Scientist: The target is a DUF1877 family protein from Bacillaceae, with this sequence: MGYDISLYKIPTKLKDQYINEDDLYDIAYGDDDENYLLAYTNFSMGNPKSSDFAEVFDIFLTNNDYFKIYKMSDYHEAKSRLQTMDIDDGLLERINKFLNIIENELNKGEIIFFCCG

The starting antibody Fv, numbered sequentially along its heavy chain (HC) and light chain (LC), is: VH: DVQLQESGPSLVKPSQTLSLTCSVTGDSVSSKAWSWIRKFPGNRLEYMGYVNKHGNAGYNPSLKSRISITRDTSKNQYYLDLNSVTTEDTATYYCANGLLSYWGQGTLVTVSA VL: DIVLTQSPATLSVTPGNSVSLSCRASQSVGEYLHWYQQKSHESPRLLIKFVSDLASGIPSRFSGSGSGTDFTLSINSVETEDFGMYFCQQDYQPPYTFGGGTKLEIK

Co-folded model of the target and the binder:
Amino acid sequence: MGYDISLYKIPTKLKDQYINEDDLYDIAYGDDDENYLLAYTNFSMGNPKSSDFAEVFDIFLTNNDYFKIYKMSDYHEAKSRLQTMDIDDGLLERINKFLNIIENELNKGEIIFFCCG
Amino acid sequence: DVQLQESGPSLVKPSQTLSLTCSVTGDSVSSKAWSWIRKFPGNRLEYMGYVNKHGNAGYNPSLKSRISITRDTSKNQYYLDLNSVTTEDTATYYCANGLLSYWGQGTLVTVSA
Amino acid sequence: DIVLTQSPATLSVTPGNSVSLSCRASQSVGEYLHWYQQKSHESPRLLIKFVSDLASGIPSRFSGSGSGTDFTLSINSVETEDFGMYFCQQDYQPPYTFGGGTKLEIK
Repeated sequence: MGYDISLYKIPTKLKDQYINEDDLYDIAYGDDDENYLLAYTNFSMGNPKSSDFAEVFDIFLTNNDYFKIYKMSDYHEAKSRLQTMDIDDGLLERINKFLNIIENELNKGEIIFFCCG
Repeated sequence: DVQLQESGPSLVKPSQTLSLTCSVTGDSVSSKAWSWIRKFPGNRLEYMGYVNKHGNAGYNPSLKSRISITRDTSKNQYYLDLNSVTTEDTATYYCANGLLSYWGQGTLVTVSA
Repeated sequence: DIVLTQSPATLSVTPGNSVSLSCRASQSVGEYLHWYQQKSHESPRLLIKFVSDLASGIPSRFSGSGSGTDFTLSINSVETEDFGMYFCQQDYQPPYTFGGGTKLEIK
């Protein structure tokens, strides 16, 4: 048992619309979810590294569906929070992989979101 | 919403230690980093340092030998100790969160003989 | 240390007019430049984060622009409630620093 953390992009057809939680659910749990999945990681229940990961990205870890649309300001806040955190090298590598994907996709004009659960 | 409140003496004598408390509500001191900032007469702001979720601190090099920032997670408080103060340490002291988006109301500390 | 130089030190304006406040960094701070307002007897209030992103609850008459070393806070149609001190702040690298401030006062 543990936490699954995924990063998804929004389909192009939805980018100019109001996006609600049902839309995010349908993307993350739909038949075509592989087409929108950008990144994935997981943590065993009770692993203290999960709380550090959650702090960096300001996400809530849960086994009940959680979604957070991620904007460029959220990316910059994550970078700022890292400056005051003690992160081991292995976790930092995982965090940096997510940060790089987030930056690249946001620079392309994509709308992206975290899914936990 | 996060609320922060400074407390401590308003008058400290030179060479003594200035000690302040920040009480946090609406969030946990153990979940993220927390900061101290001061504002001198003449409107100059100085970032003093932080304590992070693991209890480790980082300090402005200008204060490094005199400053200590610590916390008590059971009281949900964190603290500033500034040793060997002079009149140049007279300032309004603020506590704030790590991103400096939530600030306390500030407490004026005067260092005077 | 990264020095942030704000100009002018004092700016007198008639309500309804527009103003721009300058902040110049001694080296590039990327997007890690923020603006704060501080009125008399109040704590600083975050206005703009990351150069141009309005903080929650801040009126749209405030805007920010710039990049690298040269940044501007603009206020369209200044209101009487806007008078006070304005500070820029960088968190690009420690130690984090603030500008010397610009006082916005009624003309």

Colleague: All the structures are computed, so read every effect on binding as a prediction rather than a measurement.

Scientist: Does HC S31P do anything to binding at all?

Colleague: Yes, it is predicted to weaken it greatly. HC Ser31, in CDR-H1, only grazes target Glu55, yet the proline mutant cannot be placed reliably on the target. So faint a contact hardly explains the loss. Proline restricts the backbone and may distort the loop.

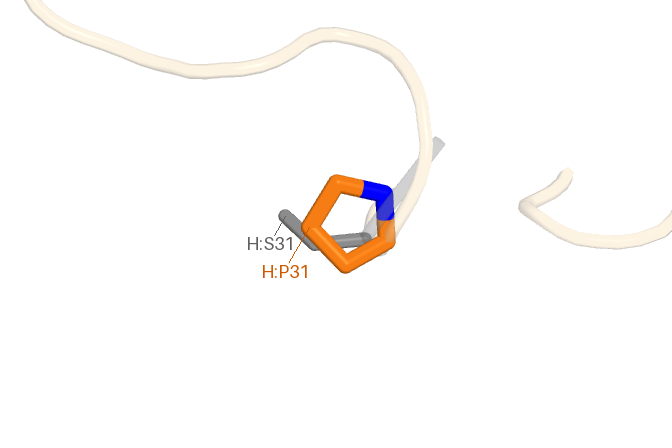
Close-up of HC S31P, with the old side chain gray and the new one orange; target residues, blue in close-ups, are too distant to appear here. In every panel, a dashed line is a polar contact in that particular model; the text goes by what most predictions agree on, which may be fewer bonds.

Scientist: Is HC Y50L deleterious to binding?

Colleague: Yes, it is predicted to be deleterious. HC Tyr50 in CDR-H2 rests against target Thr84, and with leucine the binding arrangement becomes uncertain. Leucine is hydrophobic, but probably lacks the reach and flat face that the ring offers the threonine.

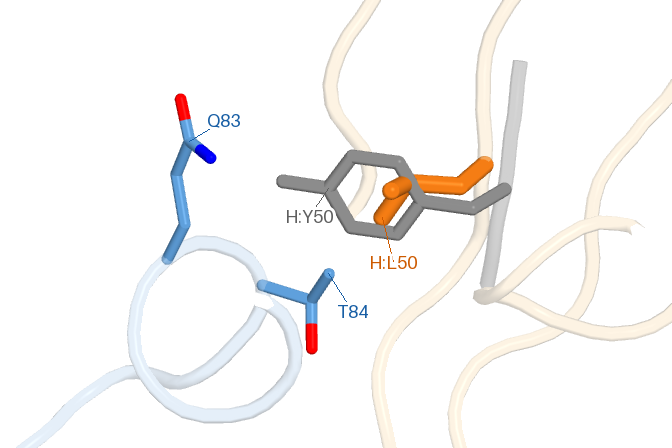
HC Y50L beside target Gln83 and Thr84.

Scientist: Is the HC S31R + LC Y32L mutant a poorer binder than the running best?

Colleague: Yes, it is modelled as much poorer. HC Ser31 has little contact to lose, but LC Tyr32 in CDR-L1 hydrogen-bonds to target His76 and lies against both it and target Lys79. No dependable complex emerges for the mutant. Leucine cannot supply that hydrogen bond, which is a plausible cause, though the arginine could also contribute.

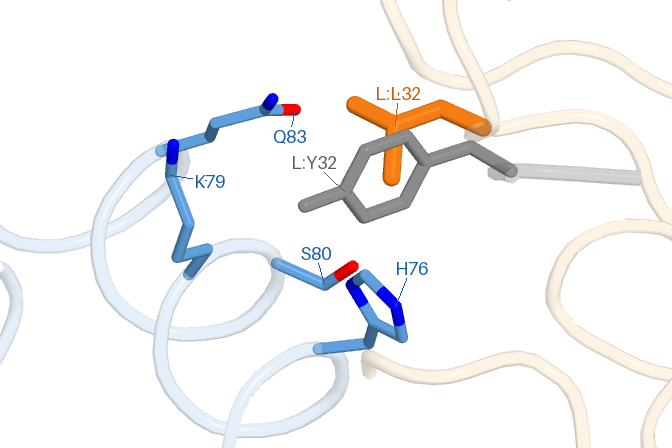
LC Y32L with target His76, Lys79, Ser80 and Gln83.

Scientist: How does HC A33H change affinity for the target?

Colleague: It is expected to lower it sharply. HC Ala33 in CDR-H1 sits just within reach of target Glu55 and Thr84. The histidine's contacts cannot be assigned with confidence, but I suspect the ring is too bulky for the space the methyl group occupies.

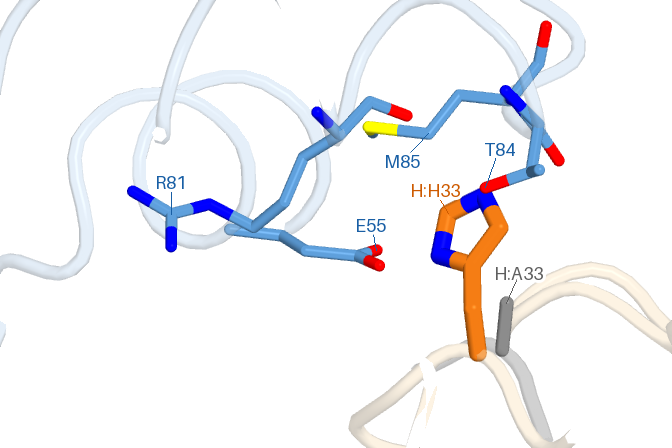
HC A33H laid onto the earlier design's pose, with target Glu55, Arg81, Thr84 and Met85.

Scientist: Characterise the effect of HC Y50S on binding.

Colleague: Very unfavourable: predicted binding suffers badly. The ring that meets target Thr84 is gone, and the mutant has no well-defined placement. Serine fares worse than leucine here, which suggests that the more nonpolar surface this position gives up, the greater the cost.

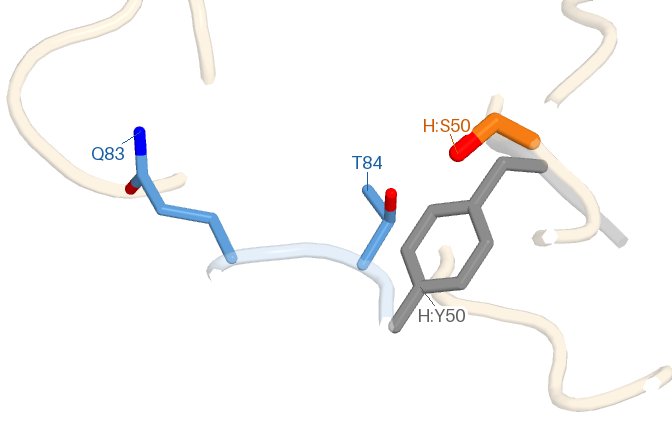
HC Y50S superimposed on the earlier design's pose, near target Gln83 and Thr84.

Scientist: Should I prioritize LC F50L when choosing which binders to make?

Colleague: No, deprioritize it; computed binding falls steeply. LC Phe50 in CDR-L2 lies across target His76 and Glu77, on a helix. With leucine, it is unclear how the antibody would sit. A branched aliphatic side chain probably covers this patch less well than a broad ring.

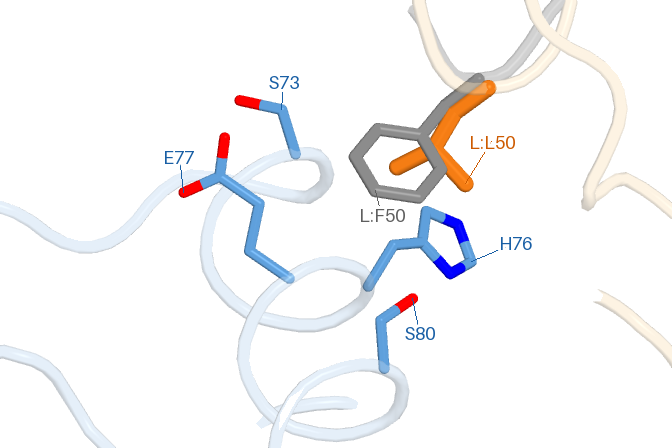
LC F50L laid onto the earlier design's pose, with target Ser73, His76, Glu77 and Ser80.

Scientist: Does HC Y50R + LC E31V do anything to binding?

Colleague: Yes, it greatly weakens modelled binding. HC Tyr50 normally meets target Thr84, while LC Glu31 in CDR-L1 leans on target His76. The mutant yields no trustworthy contacts. The other HC Tyr50 substitutions suggest that losing the ring could be enough, but the valine's share cannot be separated out.

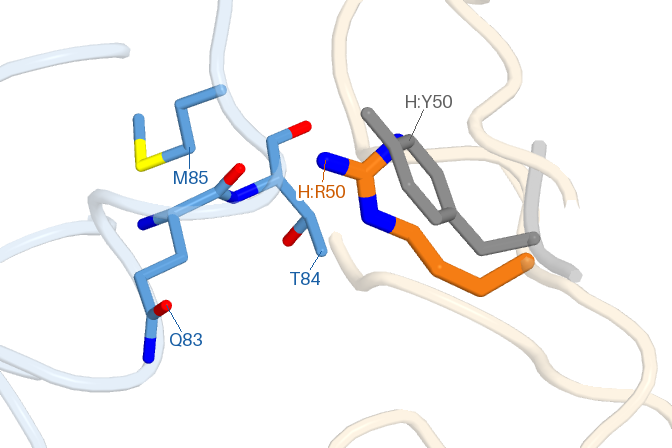
HC Y50R overlaid on the earlier design's pose, with target Gln83, Thr84 and Met85.

Scientist: Is HC H54S deleterious to binding?

Colleague: No, it is predicted to be advantageous, and this mutant replaces the starting design as the running best. HC His54 in CDR-H2 hydrogen-bonds to target Asp52, whereas serine gives that up and merely brushes target Asp86. The contacts do not explain the gain. A smaller residue may simply fit more comfortably here.

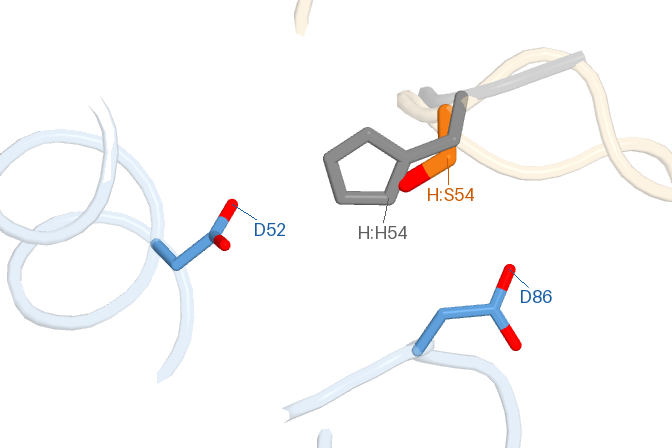
HC H54S with target Asp52 and Asp86.

Scientist: Is the mutant that adds LC D91N a poorer binder than the running best?

Colleague: No, it is a better binder by prediction, so the substitution is kept. At this CDR-L3 position, aspartate and asparagine both hydrogen-bond to target Ser80 and, through their backbone, to target Gln83. What is new is a hydrogen bond from nearby LC Tyr96 to target Gln83. A neutral amide may be less costly to bury than a carboxylate, and may let the loop settle more favourably.

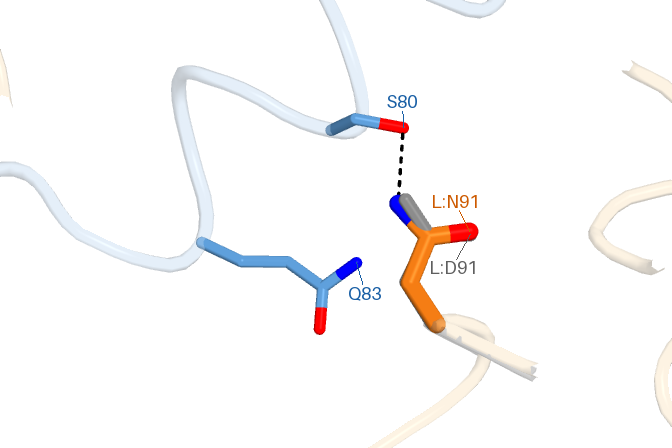
LC D91N with target Ser80 and Gln83.

Scientist: How does HC N52D change affinity?

Colleague: It is expected to lower it a great deal. HC Asn52 in CDR-H2 hydrogen-bonds to the backbone of target Thr84 and to target Asp86, and the mutant has no convincing bound arrangement. Aspartate has nearly the same shape, but lacks the amide's hydrogen-bond donor and would put a negative charge beside the target's carboxylate. Both effects probably matter.

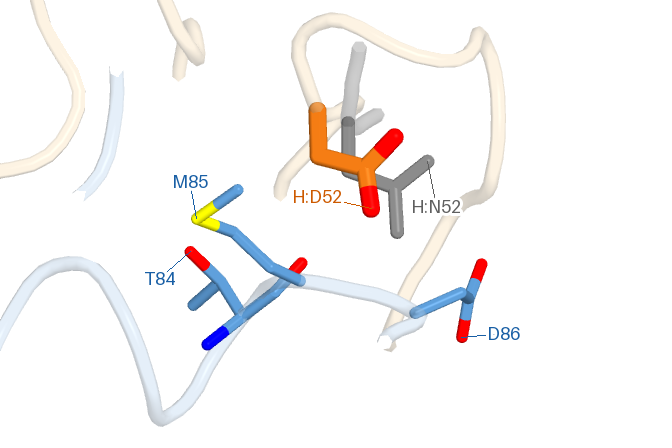
HC N52D laid onto the earlier design's pose, with target Thr84, Met85 and Asp86.

Scientist: Characterise the effect of LC F50H on binding.

Colleague: Strongly unfavourable in the prediction. The phenylalanine's contact with target His76 and Glu77 gives way to a complex too uncertain to interpret. Histidine keeps a ring but is smaller and more polar. Together with the leucine result, this suggests the position needs a side chain that is both aromatic and hydrophobic.

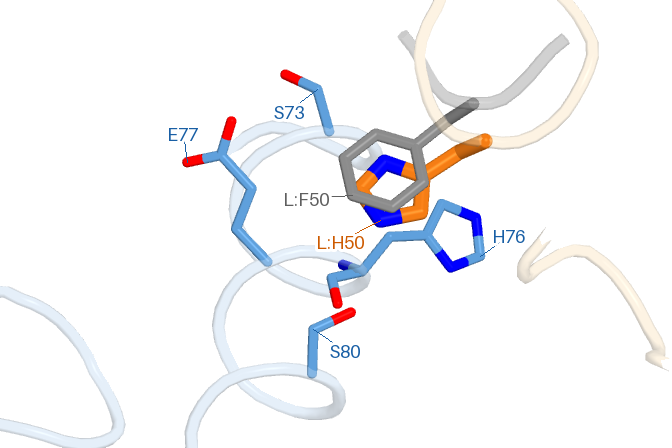
LC F50H with target Ser73, His76, Glu77 and Ser80.

Scientist: Should I prioritize HC L99I + LC P94N?

Colleague: No; predicted binding drops far below the running best. HC Leu99 in CDR-H3 nestles against target Glu77, Ser80 and Arg81, while isoleucine only skims the arginine. LC Pro94 in CDR-L3 lightly touches target Gln83, and asparagine there makes no lasting contact. Elsewhere, HC Lys53 loses its packing against target Ser51 and Glu55, and LC Tyr96 loses its hydrogen bond to target Gln83. Isoleucine branches closer to the backbone and may fit the helix poorly, though either substitution could be responsible.

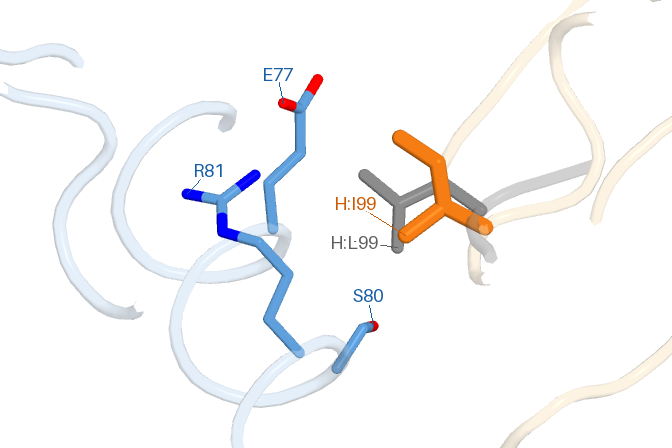
HC L99I with target Glu77, Ser80 and Arg81.

Scientist: Does LC P94L + LC Y96W do anything to binding?

Colleague: Yes, it is predicted to strengthen it, and both substitutions join the running best. In CDR-L3, LC Leu94 presses against target Gln83, which the proline hardly reaches. LC Trp96 keeps the tyrosine's hydrogen bonding and packing with that glutamine and extends to target Thr84. The larger side chains probably enclose this end of the helix more fully, but neither can be credited alone.

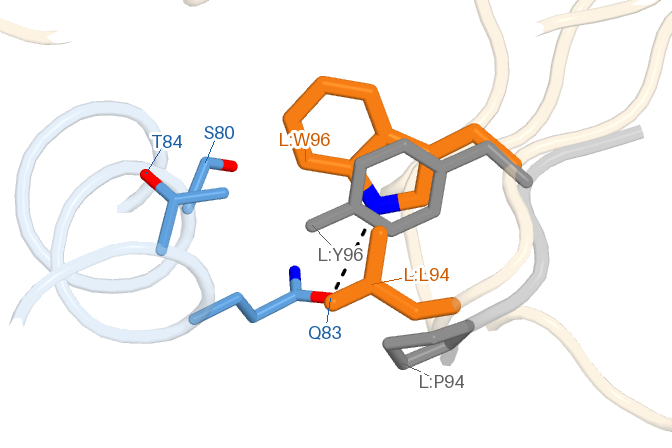
LC P94L + LC Y96W with target Ser80, Gln83 and Thr84.

Scientist: Is HC S54D deleterious to binding?

Colleague: No, it is computed to be about neutral, and the running best keeps serine. HC Ser54 only grazes target Asp86, while aspartate brings a like charge close to target Asp52 and Asp86. The contacts do not explain why this is tolerated. Perhaps the position, unlike HC Asn52, is loosely engaged enough for water to screen the charge.

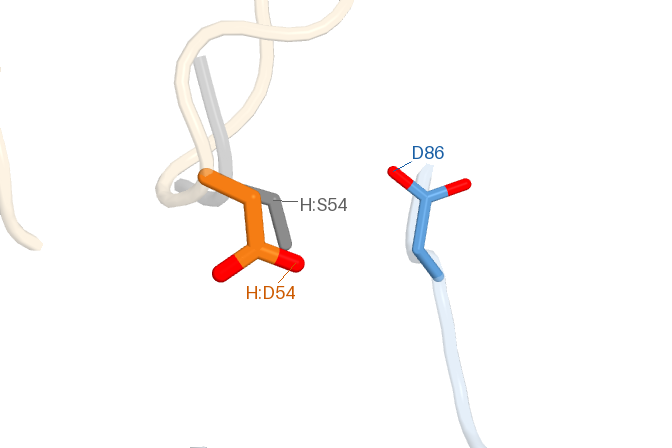
HC S54D beside target Asp86.

Scientist: Is the LC Y92Q mutant a poorer binder than the running best?

Colleague: No, it is modelled as roughly equivalent, and the tyrosine stays. Either residue at this CDR-L3 position makes only glancing contact with target Gln83, so the ring seems to contribute little.

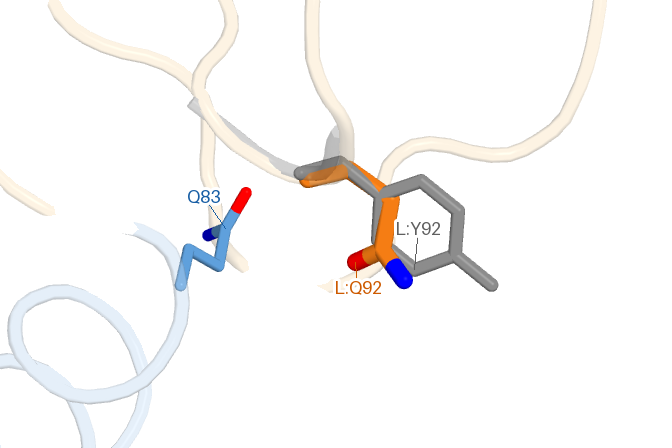
LC Y92Q beside target Gln83.

Scientist: Which design comes out best overall?

Colleague: The one carrying HC H54S + LC D91N + LC P94L + LC Y96W. It is predicted to bind far better than the starting design, with a confidently modelled interface. Its sequence is: VH: DVQLQESGPSLVKPSQTLSLTCSVTGDSVSSKAWSWIRKFPGNRLEYMGYVNKSGNAGYNPSLKSRISITRDTSKNQYYLDLNSVTTEDTATYYCANGLLSYWGQGTLVTVSA VL: DIVLTQSPATLSVTPGNSVSLSCRASQSVGEYLHWYQQKSHESPRLLIKFVSDLASGIPSRFSGSGSGTDFTLSINSVETEDFGMYFCQQNYQLPWTFGGGTKLEIK

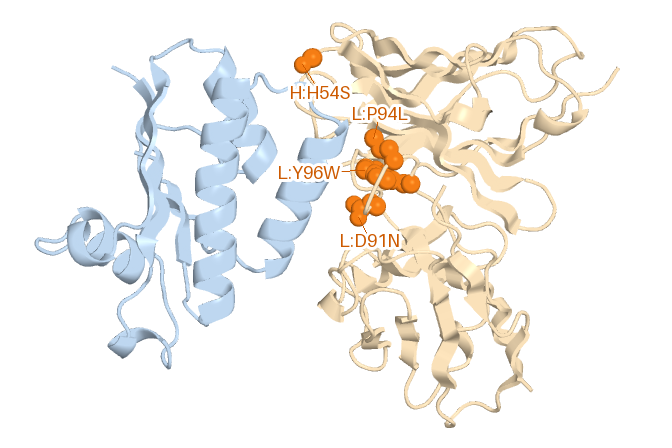
The whole final complex, with the target pale blue, the binder pale orange and the side chains that differ from the start as orange spheres.

Scientist: So what does this target want from a binder?

Colleague: The predictions favor close packing along the target helix from Ser73 to Thr84. That means aromatic rings at LC Tyr32 and LC Phe50 around target His76, leucine at HC position 99 against target Glu77, Ser80 and Arg81, and HC Tyr50 on target Thr84. Around target Gln83, they favor the neutral amide of LC Asn91 and the bulky pairing of LC Leu94 and LC Trp96.

The target's acidic residues meet donors and positive charges. HC Asn52 and HC Asn56 hydrogen-bond to target Asp86, while HC Lys53 and LC Lys49 form salt bridges with target Asp52 and Glu77, respectively. Of these, only HC Asn52 is tested by substitution.

The predictions argue against replacing the ring at position 50 of either chain, and against proline at HC position 31, histidine at HC position 33 or aspartate at HC position 52. There is more freedom where contact is light: HC position 54 accepts a small serine or aspartate, and LC position 92 takes tyrosine or glutamine.